An arginine on a helix of shikimate kinase from Bacillota sits at the heart of this site, where it meets the CDR3 loop of a starting nanobody. Nearby lie a hydrophobic patch and several glutamates, so a binder has both greasy and charged surface to match. All structures and outcomes here are computed rather than measured, and experiments might tell a different story.

The target sequence: MKNIILIGMPASGKSTAGVLLAKTVGYGFIDSDLLIQNQQKRLLCEIIEREGAEKFIEIEENVNGALWAERCVVATGGSVVYGERAMKHLKELGTVVYLELSLAEVERRLKNIARRGVVMRRQGETLAELYAERAPLYEKYADATVACDGLGLEETVRAIAAAVGL

The starting nanobody: QVQLVESGGALVQPGGSLRLSCAASGFTFRIYTMRWYRQAPGKEREWVAGITSITRYTSYEDSVEGRFTISRDDARNTVYLQMNSLKPEDTAVYYCAAYAYASDLLILDYWGQGTQVTVSS

Here is the predicted structure of the unmutated complex.
């Protein structure tokens, strides 16, 4: 059985919908950001702060590029799509599902959840830039896309299951 | 070691044009969003323009949109700021900066030393 690989912007529900989906369809659940933290014995923010973004992206690509699973929902970090080698491996490992949100919906959800997803360190428009950079990459790698604007958690889970024929 | 070196700052008359360059070395340029910031005397540093790494999405602060153009040349590890229709309000030290998007975090990794732009009659 193929895995279900979730990609998308912060606040798209990769982890929350992924856990519920896994429970609903009897799959395991893997959060690849947690695999990175376990391997590195550090929080993601500590890795990024101490060693920089370039080193983190290299680590992320290596962990996701070596991941093995069966019958799992895999929630990925938002920057996994920068790693071409990792994304090739993940597409062989399972069906890549993009949990799509419009920029406006990402903005709305992040206001409601505090600033867990995107942290601005300096002035500038960060979220629009991030969205413009990543949305085309999510679209490029997706095997299926679930439009999540206006969906609650259970609706999102049902949409993902339908998109992968479960 | 990482370096960002701005150049091209000068004294120009109102309505003039100027092109700033920022040469980068010591890091993987292609994964970084490049930005220009400026700081006028007695004011806080403010964002001016940005260009993303892969999609080349450009964005501008309202007061410069239509007058300034950011671009990048990844083969030369260089970002540019073409400044047209310059106004006295554009007088500032201009800095280039490199930002990376890791996971859901945007982290400023590197800053340049700045180049002075002065617009006066």
């Amino acid at each position: 059985m193929k895995n279900i690989i979730l990609i998308g912007m912060p606040a798209s529900g990769k982890s929350t919908a992924g856990v519920l989906l896994a429970k609903t369809v009897g799959y395991g659940f893997i959060d690849s950001d947690l695999l990175i933290q376990n391997q590195q014995k550090r929080l993601l923010c500590e890795i990024i702060e101490r060693e920089g973004a370039e080193k983190f992206i290299e680590i992320e690509e290596n962990v996701n590029g070596a991941l093995w699973a069966e019958r799992c929902v895999v929630a990925t970090g938002g920057s996994v799509v920068y790693g071409e080698r990792a994304m090739k491996h993940l597409k062989e490992l399972g069906t890549v599902v993009y949990l799509e949100l419009s920029l406006a919906e990402v903005e709305r959800r992040l206001k409601n959840i505090a600033r867990r997803g995107v942290v601005m360190r300096r002035q500038g428009e960060t979220l629009a830039e991030l969205y413009a950079e990543r949305a085309p990459l999510y679209e490029k790698y997706a095997d299926a896309t679930v439009a999540c604007d206006g969906l609650g958690l259970e609706e999102t889970v049902r949409a993902i299951a339908a998109a992968v024929g479960l | 070691q990482v370096q960002l070196v701005e150049s091209g700052g000068a004294l120009v008359q109102p309505g003039g044009s100027l092109r700033l360059s920022c040469a980068a070395s010591g890091f993987t340029f292609r994964i970084y969003t490049m930005r220009w910031y400026r700081q006028a005397p007695g004011k806080e540093r403010e964002w001016v323009a940005g260009i993303t790494s892969i999609t080349r999405y450009t964005s501008y602060e309202d007061s410069v949109e239509g007058r300034f153009t950011i671009s990048r040349d990844d083969a030369r590890n260089t970002v540019y700021l073409q400044m047209n229709s310059l106004k006295p309000e554009d007088t500032a030290v201009y800095y280039c900066a490199a930002y990376a998007y890791a996971s859901d975090l945007l982290i400023l990794d590197y800053w340049g030393q700045g180049t002075q732009v002065t617009v006066s009659s």

Numbering runs sequentially along each chain, not by an antibody scheme. Mutations are always in the binder, and each variant is built on and compared with the best design so far, called the working design.

Changing Ile31 to Arg in CDR1, with Leu105 to Tyr and Asp109 to Phe in CDR3, gives a variant that ranks worse. Ile31 originally rests against target Glu54 and Leu105 against target Cys45, while Asp109 has no lasting partner. The variant cannot be placed reliably on the target, so the contacts do not reveal which mutation is responsible.

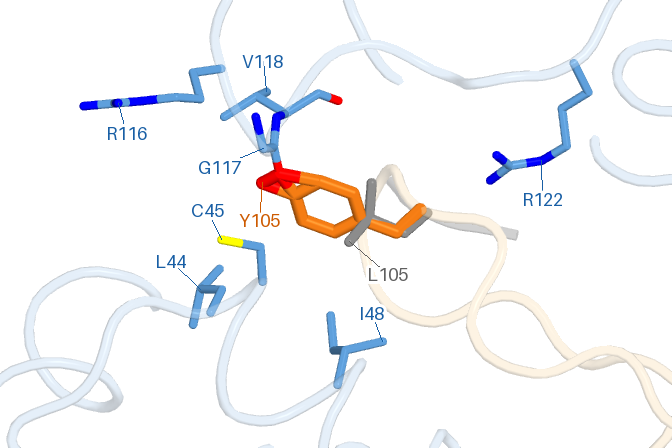
Binder Leu105 to Tyr near target Cys45 and Ile48, with the old side chain gray, the new one orange and target residues blue. Only one of the repeated predictions is pictured each time, with dashes for its possible hydrogen bonds; the text follows the consensus of the predictions, so the two can differ.

Leu106 to Ile, alone in CDR3, also ranks worse. The leucine lies against target Thr126, but with its isomer no convincing complex emerges. Isoleucine branches closer to the backbone, which may restrict the shapes this loop can take.

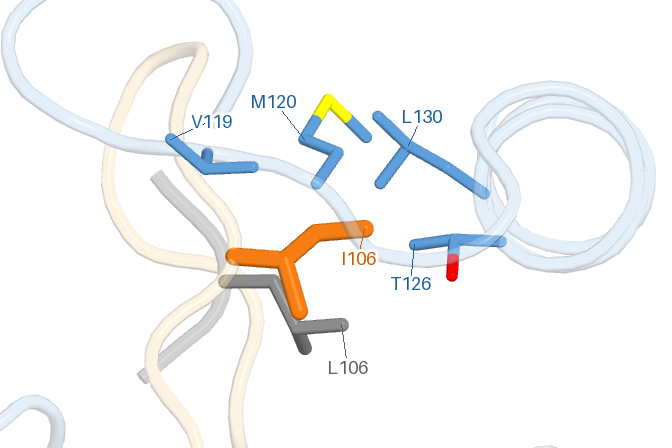
Binder Leu106 to Ile beside target Val119, Thr126 and Leu130.

With Thr52 to Asp and Ser59 to Tyr in CDR2, plus Ala102 to Glu in CDR3, the nanobody is predicted to bind more weakly. Its placement is uncertain, but the old contacts suggest why it suffers. Thr52 sits against target Glu129 and Glu133, which could repel an aspartate. Ala102 nestles among target Ile48, Ala53 and Phe56, a hydrophobic patch with little to offer a charge.

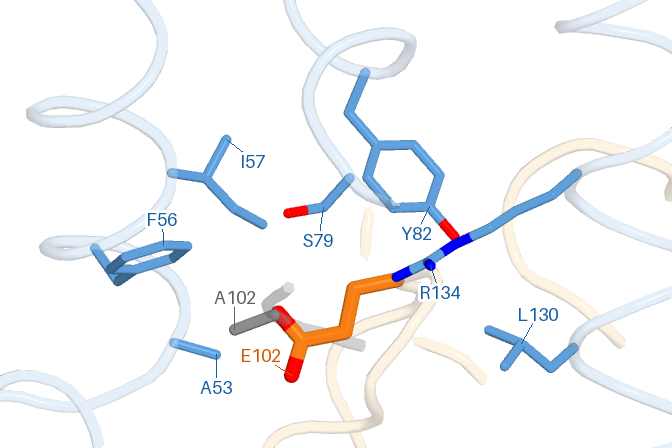
Binder Ala102 to Glu, laid onto the earlier design's pose, near target Ala53, Phe56 and Ile57.

Ser53 to Pro in CDR2, with Tyr101 to Phe and Ser103 to Gly in CDR3, ranks better. Position 53 exchanges hydrogen bonding to target Glu133 for packing against it. Phe101 gives up the tyrosine's hydrogen bonds to target Glu129 and Arg134, but stays on target Leu130 and adds Thr126. Gly103 loses contact with target Phe56 yet keeps the backbone hydrogen bonds to target Ser79 and Arg134, which need no side chain. Shedding hydroxyls may make this surface easier to bury, though no single mutation can claim the gain. All three enter the working design.

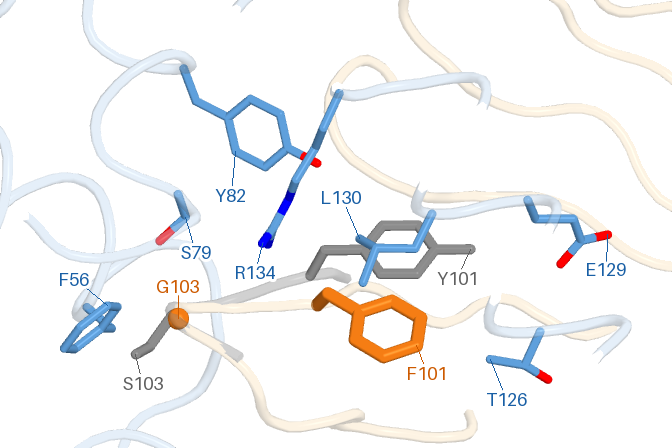
Binder Tyr101 to Phe and Ser103 to Gly among target Ser79, Thr126, Leu130 and Arg134.

Asp104 to Leu in CDR3 is predicted to bind more weakly. Either side chain touches target Pro10, while binder Tyr99 loses its packing on target Thr126 and binder Trp47 picks up target Gln123. With target Arg134 close by, this spot may be too polar for leucine.

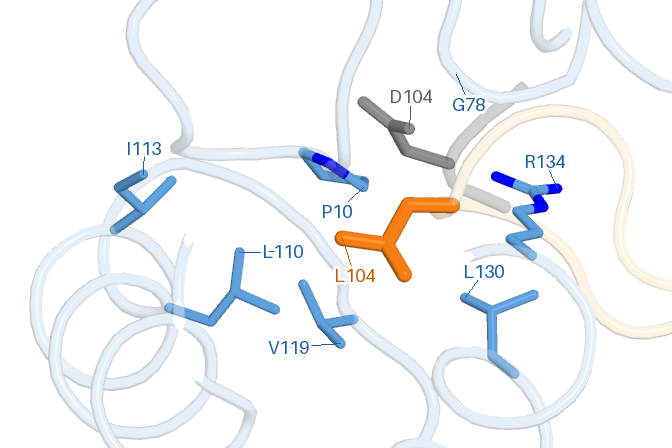
Binder Asp104 to Leu near target Pro10, Gly78 and Arg134.

In CDR1, Tyr32 to Asp ranks worse. The ring leans on target Glu54, whereas the aspartate finds no stable partner, plausibly because the acids repel. Binder Thr28 also loses its packing and backbone hydrogen bond to that glutamate, and a new salt bridge from binder Arg30 apparently cannot compensate.

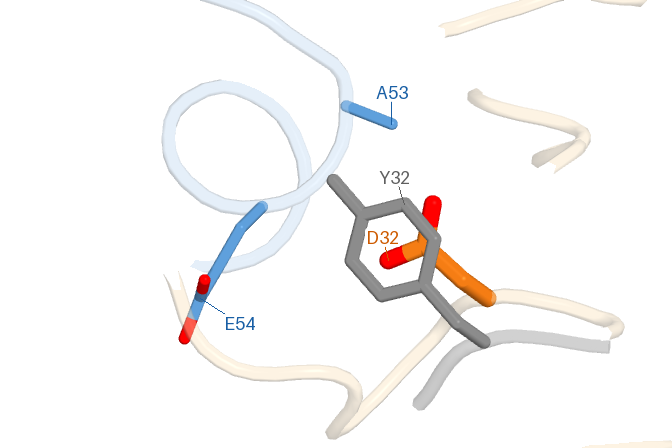
Binder Tyr32 to Asp beside target Ala53 and Glu54.

Tyr99 to Val in CDR3 is predicted to bind more tightly and is carried forward. The tyrosine touches target Thr126 and hydrogen-bonds to target Glu129, while valine makes no persistent contact. Binder Leu106 meanwhile moves from target Val119 to Thr126. The contacts do not readily explain the gain, although a smaller residue might let the loop settle more comfortably.

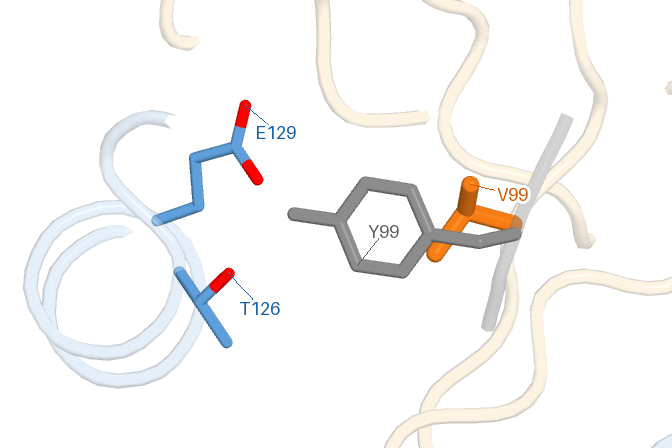
Binder Tyr99 to Val near target Thr126 and Glu129.

Combining Arg56 to Phe and Tyr57 to Phe in CDR2 with Leu105 to Ile ranks far worse. Position 56 loses its faint contact with target Glu133, position 57 leaves target Glu129 and only grazes Ala132, and position 105 keeps target Cys45 but not Ile48. Binder Thr52 and Ile54 also stop hydrogen-bonding to target Glu133, so a loosened CDR2 is a likely contributor.

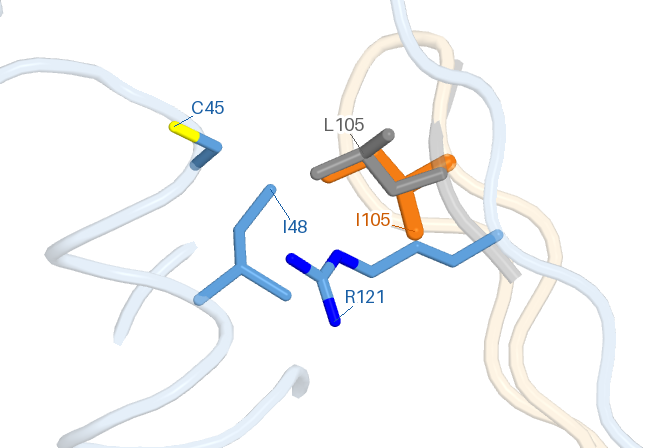
Binder Leu105 to Ile beside target Cys45, Ile48 and Arg121.

Ala102 to Val leaves the ranking about the same, and the working design keeps alanine. Valine meets the same target residues, Ile48, Ala53 and Phe56, so the patch seems to have room for it. Binder Phe101 gains a backbone hydrogen bond to target Arg134 while binder Leu106 slips off target Thr126, changes that may cancel.

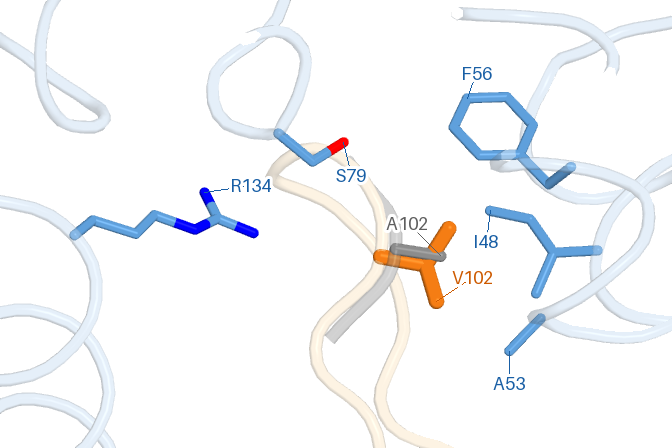
Binder Ala102 to Val among target Ile48, Ala53 and Phe56.

A CDR2 variant carrying Ile54 to Thr, Tyr57 to Lys and Ser59 to Arg is predicted to bind far more weakly. Thr54 adds a hydrogen bond to target Glu133 but loses the isoleucine's packing there and on target Tyr82. Lys57 retains target Ala132 but not Glu129, and Arg59 trades a hydrogen bond to that glutamate for a salt bridge with target Glu125. New polar contacts seem a poor substitute for the lost packing, even on an acidic helix.

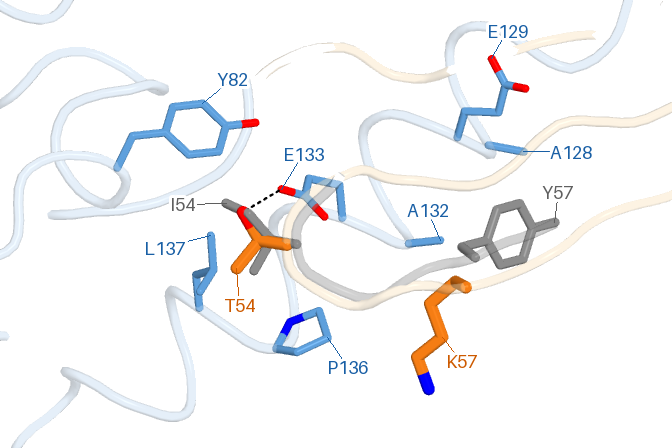
Binder Ile54 to Thr and Tyr57 to Lys near target Tyr82, Glu129, Ala132 and Glu133.

Ala102 to Val, now joined in CDR3 by Leu106 to Gly and Leu108 to Val, ranks better, and all three are kept. Val102 covers the same patch and also reaches target Ile57. Val108 meets target Ala53, where the leucine had no regular contact, and Gly106 leaves target Thr126 to brush Ile48. Binder Tyr32 engages target Glu54, and binder Phe101 gains a backbone bond to target Arg134. In exchange, binder Asp104 loses its salt bridge to that arginine, and binder Leu105 and Ile107 release target Cys45 and Ile48. Since Val102 alone made little difference, the gain probably needs one or both companions.

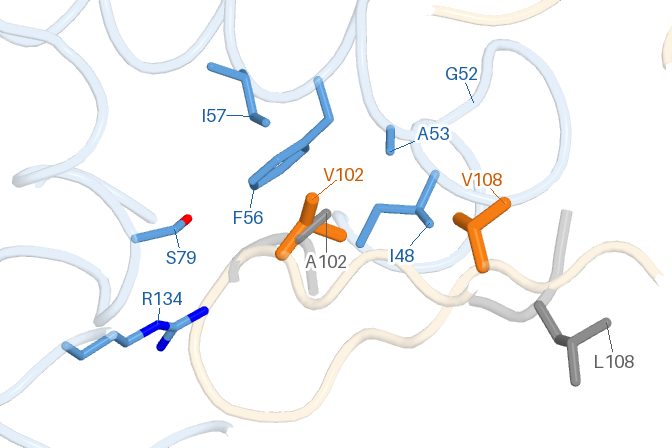
Binder Ala102 to Val and Leu108 to Val around target Ile48, Ala53, Phe56 and Ile57.

Thr55 to Met in CDR2, with Val102 to Asp and Ile107 to Gln in CDR3, ranks far worse, and no dependable binding arrangement is found. Methionine cannot reproduce the threonine hydroxyl's hydrogen bonds to target Ala132 and Glu133, and aspartate would put a charge in the hydrophobic patch. Either could be costly, whereas Ile107 only skims target Thr126 to begin with.

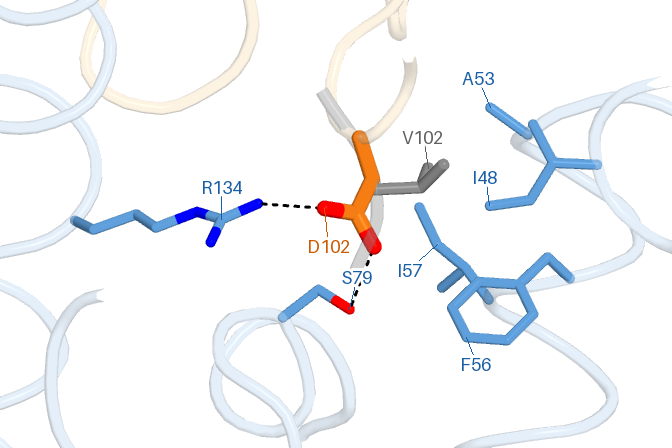
Binder Val102 to Asp among target Ile48, Ala53, Phe56 and Ile57.

Pairing Tyr32 to Arg with the reversions Val102 to Ala and Gly103 to Ser gives a variant predicted to bind far more weakly. The nanobody shifts: Arg32 lacks the tyrosine's hold on target Glu54, Ala102 keeps only target Phe56, and Ser103 loses the backbone bonds to target Ser79 and Arg134. Binder Phe101 moves over to target Ala53, Ile57 and Tyr82. Alanine and serine both fit in the starting design, so the trouble may lie with Arg32 or with their altered surroundings.

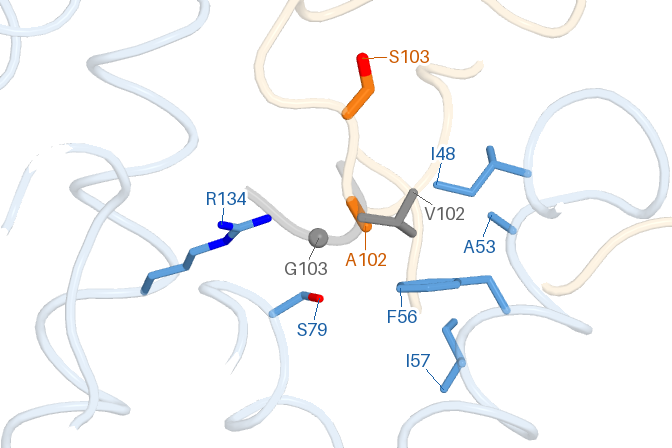
Binder Val102 to Ala and Gly103 to Ser near target Phe56, Ser79 and Arg134.

Arg35 to Thr, alone in CDR1, ranks far worse. The arginine hydrogen-bonds to target Thr126 and forms a salt bridge with target Glu129, while short, neutral threonine does neither. The binder repositions, losing some contact with target Glu54 and a salt bridge from its Asp104 to target Lys14. Arg35 appears to anchor the overall orientation.

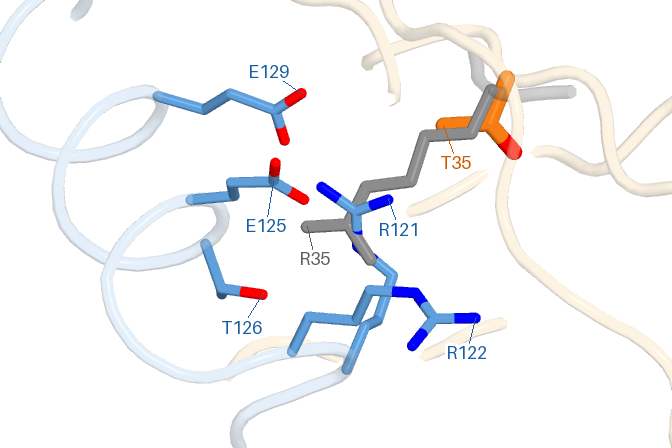
Binder Arg35 to Thr beside target Glu125, Thr126 and Glu129.

With Arg35 to Tyr, Phe101 to Leu and Gly103 to Met, predicted binding is far weaker, and the complex is too uncertain to interpret. Tyrosine lacks the charge that pairs with target Glu129, leucine removes the ring lying on target Thr126 and Leu130, and methionine adds bulk where the backbone approaches target Ser79 and Arg134. Losing the arginine may be enough by itself.

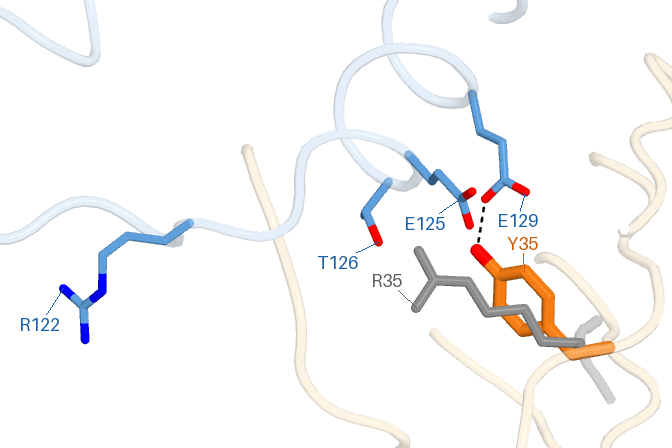
Binder Arg35 to Tyr near target Arg122, Thr126 and Glu129.

Ile54 to Arg ranks better and joins the working design. Arginine preserves the packing on target Tyr82 and Glu133 and the backbone bond to that glutamate, then adds a salt bridge to it. Its long stem seems to supply the reach that threonine lacked. The gain comes even though binder Thr55 loses packing on target Glu133 and Pro136, and binder Asp104 ends up near the like-charged target Asp33.

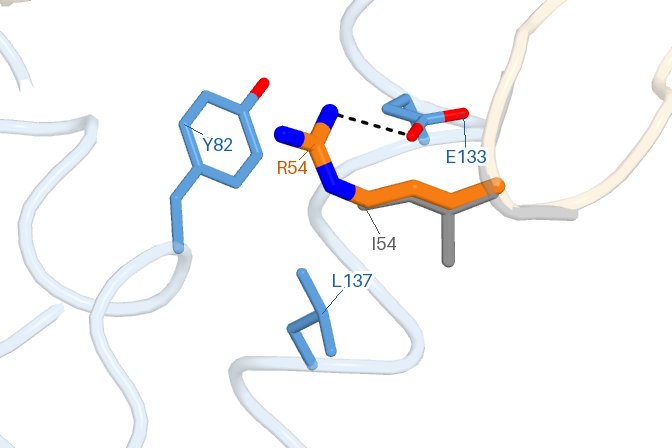
Binder Ile54 to Arg beside target Tyr82, Glu133 and Leu137.

That variant is the best overall, ranking far better than the start, with a confidently predicted interface. It carries Pro53, Arg54, Val99, Phe101, Val102, Gly103, Gly106 and Val108.

Its sequence: QVQLVESGGALVQPGGSLRLSCAASGFTFRIYTMRWYRQAPGKEREWVAGITPRTRYTSYEDSVEGRFTISRDDARNTVYLQMNSLKPEDTAVYYCAAVAFVGDLGIVDYWGQGTQVTVSS

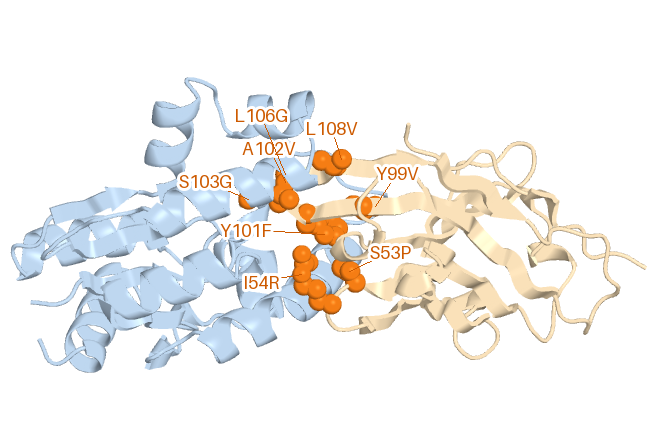
The whole final complex, with the target pale blue, the binder pale orange and side chains that differ from the start as orange spheres.

For this target, the predictions favor a binder that meets the glutamates without sacrificing packing. Binder Arg35 pairs with target Glu129, and Arg54 pairs with target Glu133 while lying against Tyr82. Binder Thr52 and Thr55 add hydroxyl groups along that acidic helix, Tyr57 rests on it, and Thr28 and Tyr32 hold target Glu54.

In CDR3, they favor an aromatic ring at 101 against target Leu130, a small hydrophobic residue at 102 in the target's Ile48, Ala53 and Phe56 patch, and glycine at 103, whose backbone bonds to target Ser79 and Arg134. They argue against removing Arg35, putting aspartate at 32, or using leucine at 104 or isoleucine at 106. Less directly, the combined variants also warn against acids at 52 or 102, bulk at 103, and trading CDR2's packing for extra polar contacts.